Designing a minibinder against Ruegeria acyloxyacyl hydrolase

Target sequence: MKALLTSVALLMAATSAQAQSVIFGAGYADFSNGNGNDQGVFSLEYQHRPFHEATRFSAGLGAALTVDTDGDTHVGAGLVGIYSFSDRWFAELSVMPGYFNASNGDNDLGGNFQIRSLLGLGYTLDSGNAISLAVTHKSNASTESFNPGVNALFLRYHLGF

Starting binder: MAEDAADRLYRRFFKRFARRFLRFIKRIFRKRIEQYRRREDDDDDDDDDDFGYLFDEIFQLGAELMLEGIDDDDD

A model of the two together, with the target as the first chain:
């Protein structure tokens, strides 16, 4: 056990040369198209090192996979903005156009192209990792007449490396 | 060094891409917000569907701040 913990610590130190992160999320998705099911949702997100860094703001690229308990998926990539309004607290915004695959017709959102918009609030831990709470919305950017959307609430853990 | 040149290209290219992309996103969200406001003025028939509108307003503000942050902050 001690050797494993030491190996994890050395690996984290070895990755500190590049400021990237992986984010694990779990939460609840609400489809408003009338299927009535409560659905769990899981996300895996990667945020690459920022291409722009300022005192209270950074901007970078990210990609995310979202899977719900019915098997619906969204894979997207786009922009992430981080606003650090205190030493620990940050707000997050991202927009990730991508591909949505409905597991069945009841979860159809009117098209495969869906833009995930995210608003989040996070807290930076002493380790440099973070936790956050985020709300997401997916829509087809009004490319179809039927656009019911999906909202999801996530609790997230940010692992920096 | 080659690493320094690659980093400058990375930063320059994606700042330019981000400006164009954020302007496009702002235009989409502005249209949705205007359509929502016009609907409320005319009929007043959708009093309880405020979450989508609130999310779009906050997201539009955040996108504007991100665009200004990229443009106004000197590196």
């Amino acid at each position: 056990m001690k050797a494993l913990l030491t190996s994890v610590a050395l690996l984290m130190a070895a990755t500190s040369a590049q400021a990237q992160s992986v984010i694990f999320g779990a939460g609840y998705a609400d489809f408003s198209n009338g299927n009535g099911n409560d659905q769990g949702v899981f996300s895996l997100e990667y945020q690459h090192r920022p291409f722009h860094e300022a005192t209270r703001f950074s901007a970078g690229l990210g990609a995310a996979l979202t899977v719900d308990t019915d098997g619906d998926t969204h894979v997207g990539a786009g922009l992430v903005g981080i606003y650090s309004f205190s030493d620990r607290w940050f707000a997050e915004l991202s927009v990730m156009p991508g591909y949505f695959n409905a597991s069945n017709g009841d979860n159809d959102l009117g098209g495969n192209f869906q833009i995930r918009s995210l608003l989040g609030l996070g807290y930076t831990l002493d380790s440099g990792n973070a936790i956050s709470l985020a709300v997401t919305h997916k829509s087809n950017a009004s490319t179809e007449s039927f656009n019911p959307g999906v909202n999801a609430l996530f609790l997230r853990y940010h692992l920096g490396f | 060094m080659a690493e320094d040149a690659a980093d400058r290209l990375y930063r320059r290219f994606f700042k330019r891409f981000a400006r164009r992309f954020l302007r496009f996103i702002k235009r989409i969200f502005r249209k949705r917000i205007e359509q929502y406001r016009r609907r409320e003025d005319d009929d007043d028939d959708d009093d309880d569907d405020d979450f989508g509108y609130l999310f779009d307003e906050i997201f539009q503000l955040g996108a504007e701040l991100m665009l200004e942050g990229i443009d106004d902050d000197d590196d």

All structures here are modeled, and the effects on binding are estimates that no experiment has tested.

Candidate 1. Binder Ala18, in helix 1, rests against target Phe51 and Leu79. What happens to predicted affinity when Ala18Phe is introduced? Result: It falls sharply, and the starting design remains the running best. The complex cannot be modeled reliably, perhaps because a space that suits a methyl group cannot hold a ring.

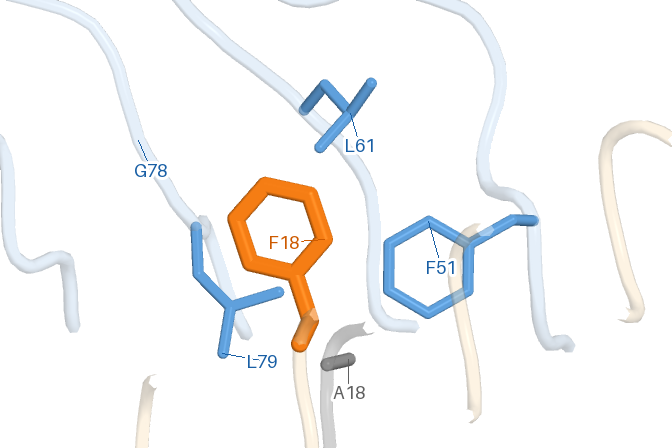
Ala18Phe beside target Phe51, Leu61 and Leu79, with the old side chain gray, the new one orange and target residues blue. The close-ups each come from a single predicted structure, whose polar contacts are dashed; the description keeps to bonds found in a majority of the models.

Candidate 2. Binder Tyr10 contacts target His48, Arg49 and Phe51, hydrogen bonding to the Arg49 backbone. Binder Ile70 touches target Ala59, and binder Asp73 touches target His52. What happens to binding with Tyr10Asp, Ile70Val and Asp73Glu? Result: Predicted binding weakens, and the mutations are dropped. The binder's placement becomes uncertain. Losing the tyrosine's broad surface may matter, but no mutation is isolated.

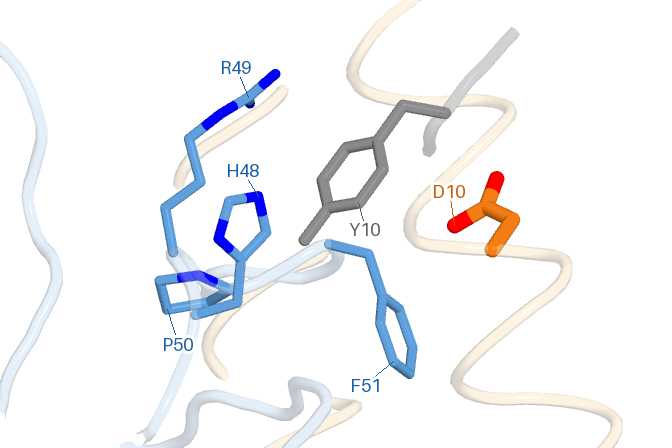
Tyr10Asp, overlaid on the earlier pose, near target His48, Arg49 and Phe51.

Candidate 3. In helix 2, binder Gly52 has no stable contact, while Met66 lies against target Phe57 and Gly81 and makes a backbone hydrogen bond with Tyr83. What consequence do Gly52Asn and Met66Phe have? Result: Predicted binding becomes stronger, giving a new running best. Asn52 hydrogen bonds to target Asn151. Phe66 keeps the methionine's contacts and adds target Ala59, Leu79 and Val80, although binder Tyr10 loses target His48. The ring plausibly covers this nonpolar patch better, but either mutation could be responsible.

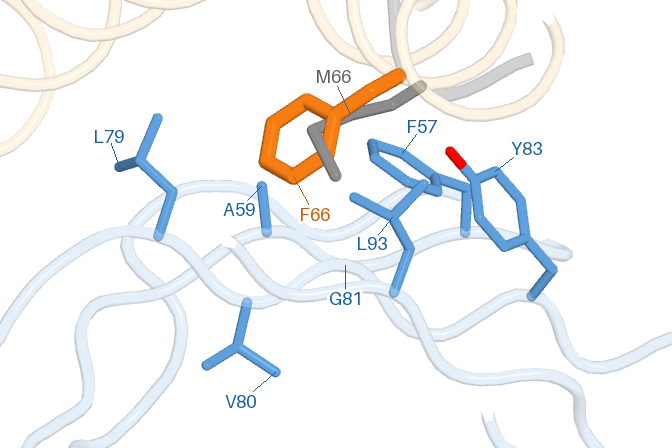
Met66Phe among target Phe57, Ala59, Leu79, Val80 and Gly81.

Candidate 4. Binder Gln60, in helix 2, has no lasting contact with the target. Does Gln60Leu leave binding unchanged? Result: No, predicted binding goes up, and the mutation is kept. Leu60 makes no lasting contact either, so contacts do not explain the gain. Leucine might stabilize the binder's own helix.

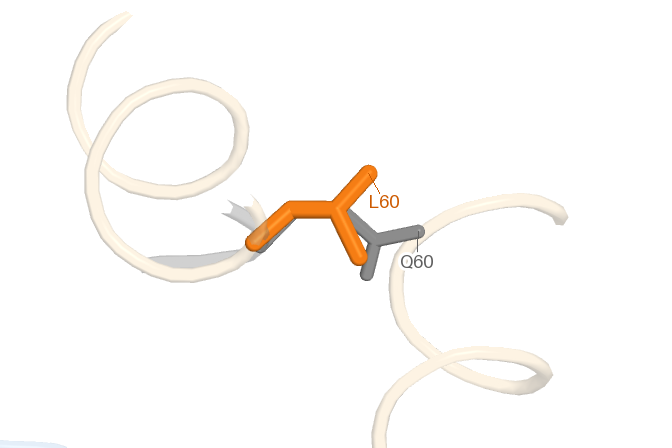
Gln60Leu, with no target residue near enough to draw.

Candidate 5. Binder Phe21 sits on target Leu79, Val95 and Pro97, and binder Phe29 grazes target Ser117. Binder Phe59 covers target Leu93, Ser94, Val95, Ser117 and Leu119. Does the Phe21Tyr, Phe29Val, Phe59Met variant lose or gain affinity? Result: It loses predicted affinity and is set aside. Tyr21 keeps the same partners, Val29 has none, and Met59 gives up target Ser94 and Val95. Reduced packing is a likely cause, though the mutations cannot be separated.

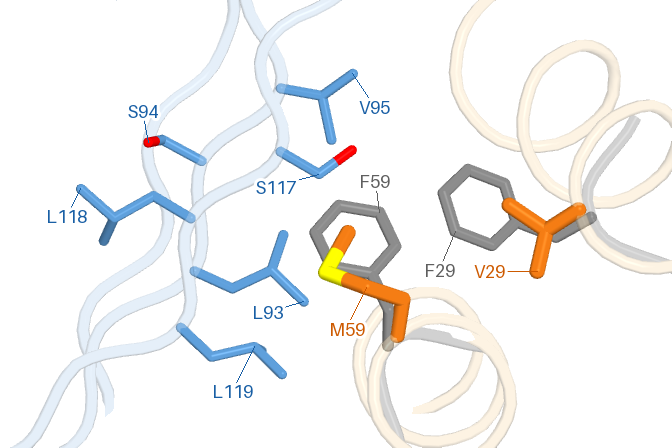
Phe59Met and Phe29Val with target Leu93, Val95, Ser117 and Leu119.

Candidate 6. Binder Tyr10 now touches target Phe51, and binder Ile58 touches target Leu119. How does the Tyr10His, Ile58Glu variant compare with the running best? Result: It falls far short in predicted affinity and is discarded. No dependable binding arrangement emerges. Placing a charge against leucine is probably costly, and histidine may contribute by offering less nonpolar surface.

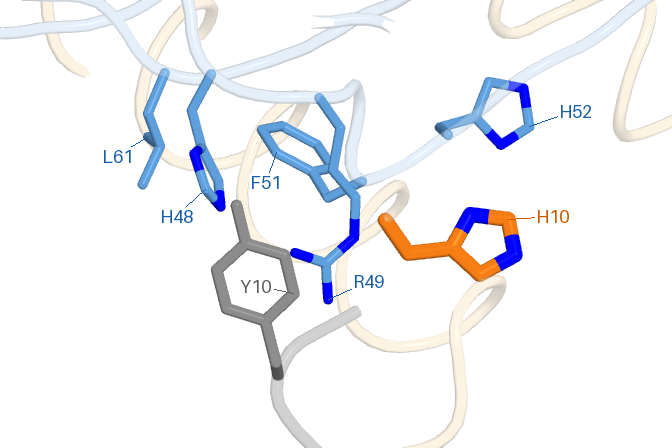
Tyr10His, overlaid on the earlier pose, near target His48, Phe51 and His52.

Candidate 7. Binder Phe14 contacts target Phe51 and Leu61, the binder's own Phe51 contacts target Asn151, and binder Phe59 covers the patch around target Leu93. What happens to affinity when Phe14Val, Phe51Leu and Phe59Leu are introduced? Result: Predicted affinity falls steeply, so all are rejected. The model cannot place the binder with confidence. The replacements are still hydrophobic, which suggests that size or ring shape matters at one or more of these positions.

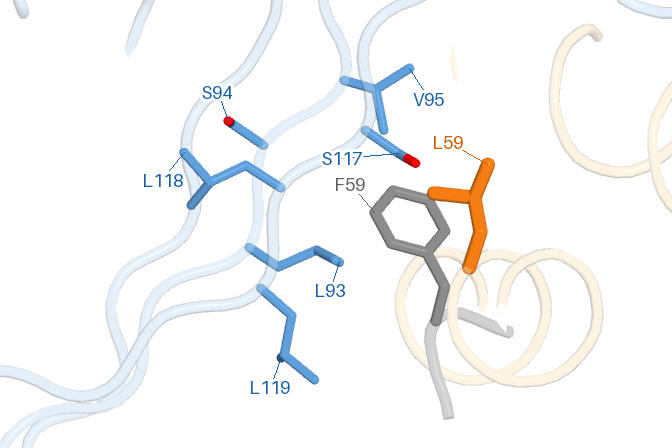
Phe59Leu beside target Leu93, Val95, Ser117 and Leu119.

Candidate 8. Binder Arg11 leans on target Phe51, near the like-charged Arg49. Binder Phe55 spans target Ser117 to Leu119 and Val135 to His137. What happens to binding with Arg11Met and Phe55Val? Result: Predicted binding gets much weaker, and neither is kept. The complex is too uncertain to read contacts from. Valine probably cannot bridge the two strands as a ring does, though Arg11Met may share the blame.

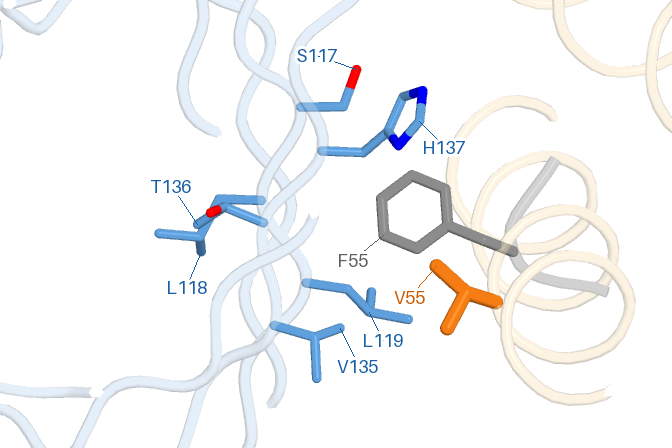
Phe55Val facing target Ser117, Leu119, Val135 and His137.

Candidate 9. Binder Phe55 bridges those same strands, and binder Ile58 meets target Leu119. What consequence do Phe55Tyr and Ile58Met have? Result: Essentially none is predicted, and the running best stays. Tyr55 hydrogen bonds to target Ser117 and the nearby strand backbone, Met58 still meets target Leu119, and binder Arg11 is no longer near target Arg49. The new bonds may only repay the cost of stripping water from a hydroxyl.

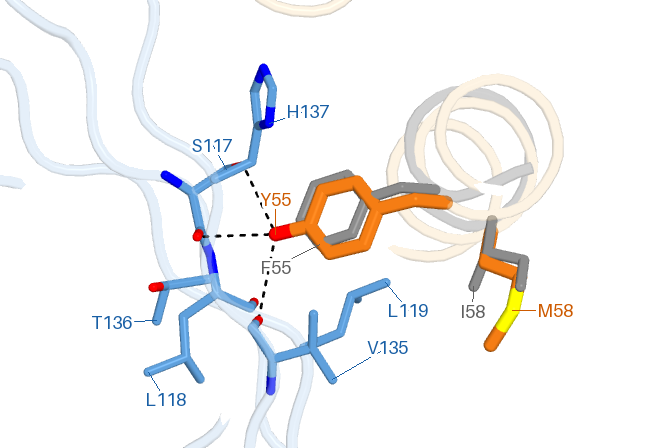
Phe55Tyr and Ile58Met with target Ser117, Leu119, Val135 and His137.

Candidate 10. Binder Asp48 hydrogen bonds to target Ser32 but lies near the negative Asp30, while binder Phe55 still spans its strands. Do Asp48Gln and Phe55Tyr leave binding unchanged? Result: Yes, predicted binding is about the same, and neither is adopted. Gln48 only brushes target Asp30 and Asn151, and Tyr55 again hydrogen bonds to target Ser117 and the backbone. Relief from repulsion may be offset by the lost Ser32 bond.

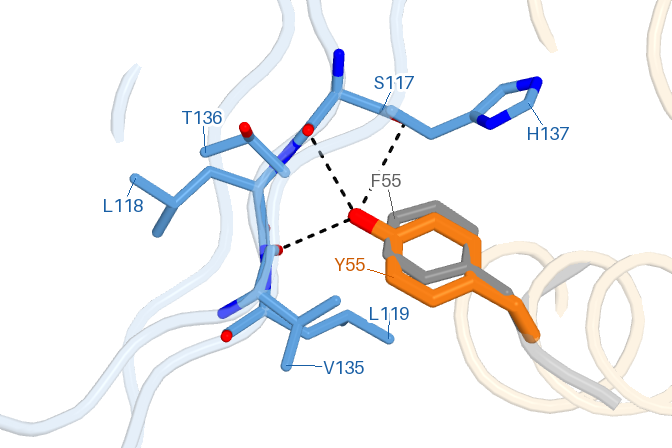
Phe55Tyr against target Ser117, Leu119, Val135 and His137.

Candidate 11. Binder Asp48 remains beside target Asp30 and Ser32. Does the Asp48Arg variant lose or gain affinity? Result: Neither, by prediction, so it is not retained. Arg48 forms a salt bridge with target Asp30 and a hydrogen bond to the Phe31 backbone. Competition from water may leave this charge pair worth little.

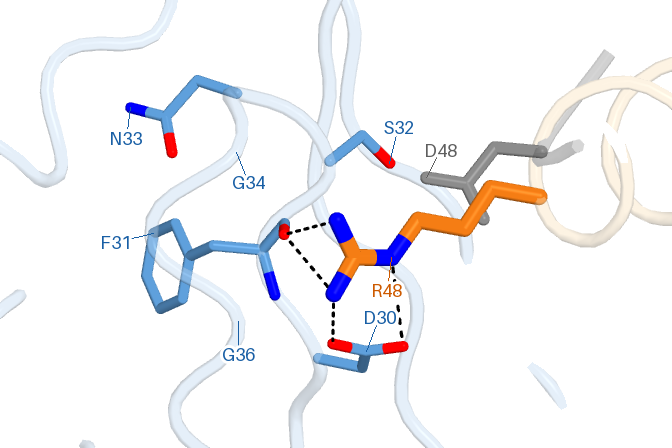
Asp48Arg near target Asp30, Phe31 and Ser32.

Candidate 12. Binder Asp75, at the end of the tail, has no persistent target contact. How does Asp75Asn compare with the running best? Result: It matches it closely in predicted affinity and is not kept. Asn75 also stays free, which probably explains the indifference, although binder Lys15 gains a hydrogen bond to target His52.

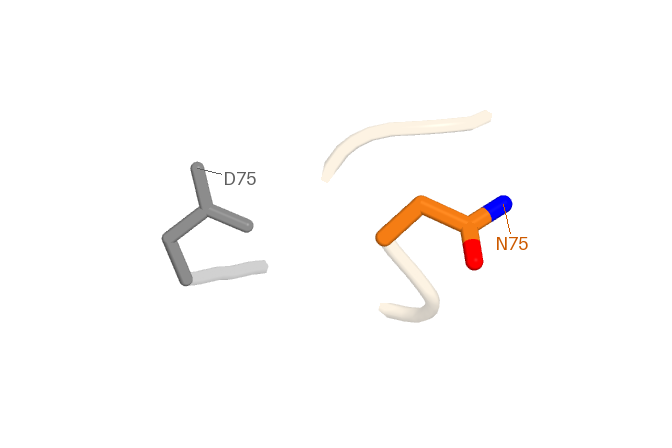
Asp75Asn, with the old binder overlaid on the new pose and no target residue within drawing range.

Candidate 13. Binder Ile70 now rests on target His52 and Phe57, while binder Asp73 has no regular partner. What happens to affinity when Ile70Leu and Asp73Pro are introduced? Result: Predicted affinity rises, and this becomes the running best. Leu70 keeps both partners, and Pro73 skims target Glu53 and Ala54. Binder Asp75 gains a backbone-to-backbone hydrogen bond with target Glu53, while binder Phe59 loses target Val95. Proline may steady the tail, or leucine may suit the helix better.

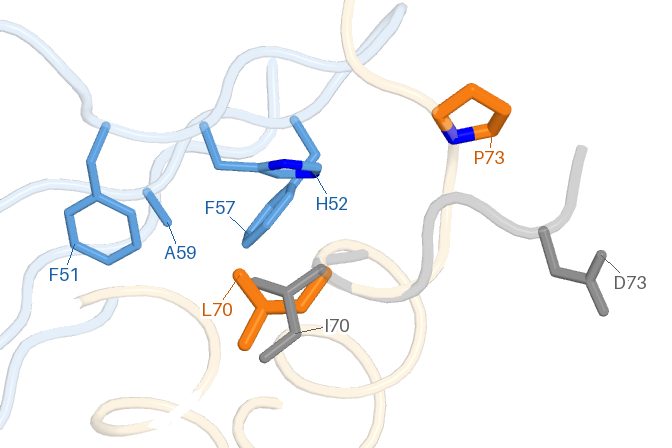
Ile70Leu and Asp73Pro near target His52, Phe57 and Ala59.

Candidate 14. Binder Asp48 now only grazes target Ser32, and binder Asp50 and Asp56 have no stable contacts. What happens to binding with Asp48Arg, Asp50Arg and Asp56His? Result: Predicted binding improves, and all three are carried forward. Arg48 pairs with target Asp30, His56 settles against target His137, and Arg50 stays free. Binder Arg32 loses its hydrogen bond to target Ser139. Since Asp48Arg alone was neutral earlier, the gain may come from His56 or from reducing the binder's negative charge.

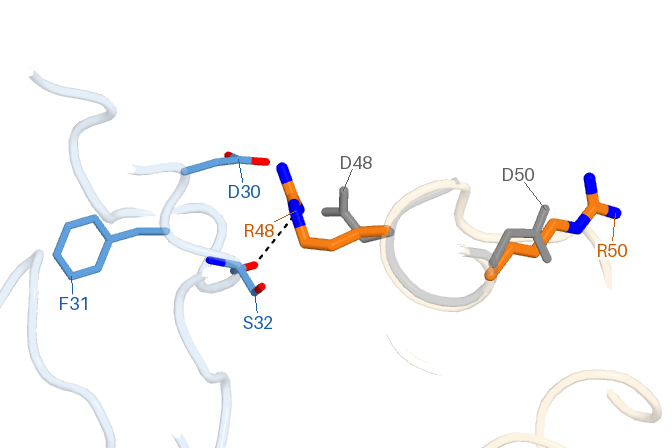
Asp48Arg and Asp50Arg with target Asp30, Phe31 and Ser32.

Candidate 15. Binder Phe51 touches target Val135 and Asn151, and binder Phe66 covers target Phe57, Ala59, Leu79 to Gly81 and Leu93. What consequence do Phe51Leu and Phe66Glu have? Result: Predicted binding becomes far weaker, and both are dropped. No trustworthy complex is obtained. Glutamate likely suits this nonpolar patch poorly, though Phe51Leu also appeared in an earlier large loss.

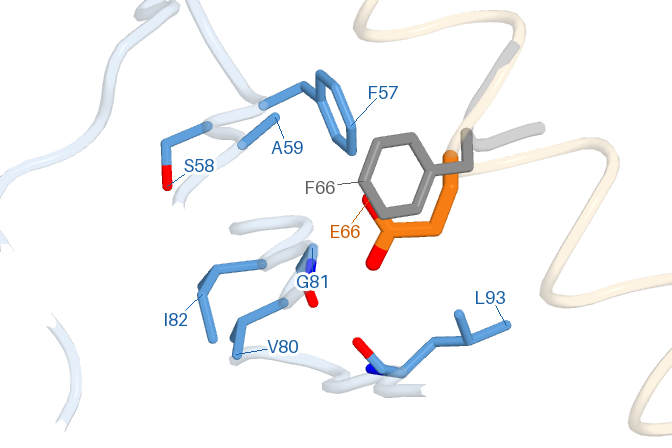
Phe66Glu, overlaid on the earlier pose, among target Phe57, Ala59, Val80 and Leu93.

Candidate 16. Binder Lys15 lies along target Phe51 and His52, and binder Asp72 lightly touches target His52 and Ala54. Do Lys15Arg and Asp72Glu leave binding unchanged? Result: Yes, the prediction is roughly level, and the running best stands. Arg15 keeps the same partners, while Glu72 contacts target Ala54 and makes a backbone hydrogen bond with His52. Both mutations preserve charge, which probably limits their effect.

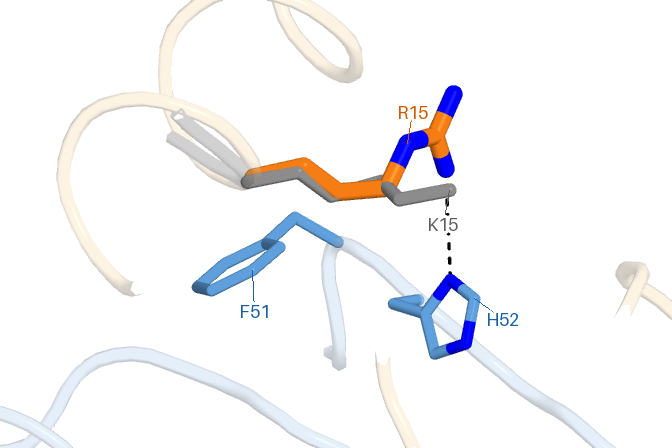
Lys15Arg beside target Phe51 and His52.

The best design overall is candidate 14, with a confidently modeled interface and far stronger predicted binding than the start. It carries Asp48Arg, Asp50Arg, Gly52Asn, Asp56His, Gln60Leu, Met66Phe, Ile70Leu and Asp73Pro.

Final binder: MAEDAADRLYRRFFKRFARRFLRFIKRIFRKRIEQYRRREDDDDDDDRDRFNYLFHEIFLLGAELFLEGLDDPDD

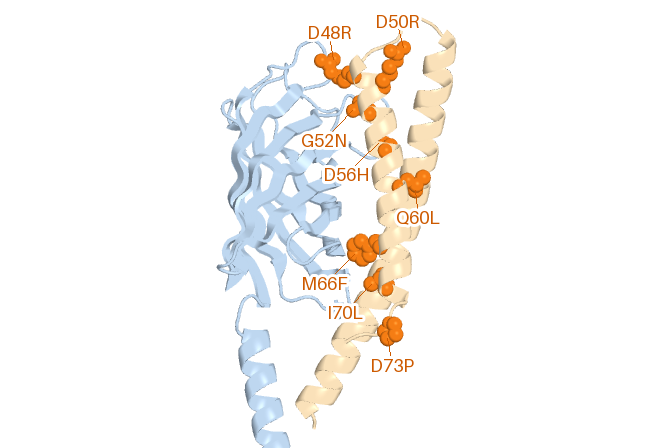
The final complex, with the target pale blue, the binder pale orange and side chains that differ from the start as orange spheres.

The predictions favor broad hydrophobic coverage of this target's strands, though most positions were changed only in combination. In binder helix 1, Tyr10, Phe14 and Phe21 lie along the surface formed by target Phe51, Leu61, Leu79 and Val95, and position 18 is better as alanine than phenylalanine. In helix 2, the favored pattern is rings at 51, 55, 59 and 66, with tyrosine tolerated at 55, and nonpolar side chains at 58 and 70. Around this core, binder Arg48, Asn52 and His56 meet target Asp30, Asn151 and His137 respectively, while Leu60 helps without direct contact and Pro73 accompanies a tail that bonds to the target backbone. The predictions argue against shrinking the aromatic side chains, crowding position 18, or putting acids on nonpolar patches, and they show that an added hydrogen bond or salt bridge need not improve binding.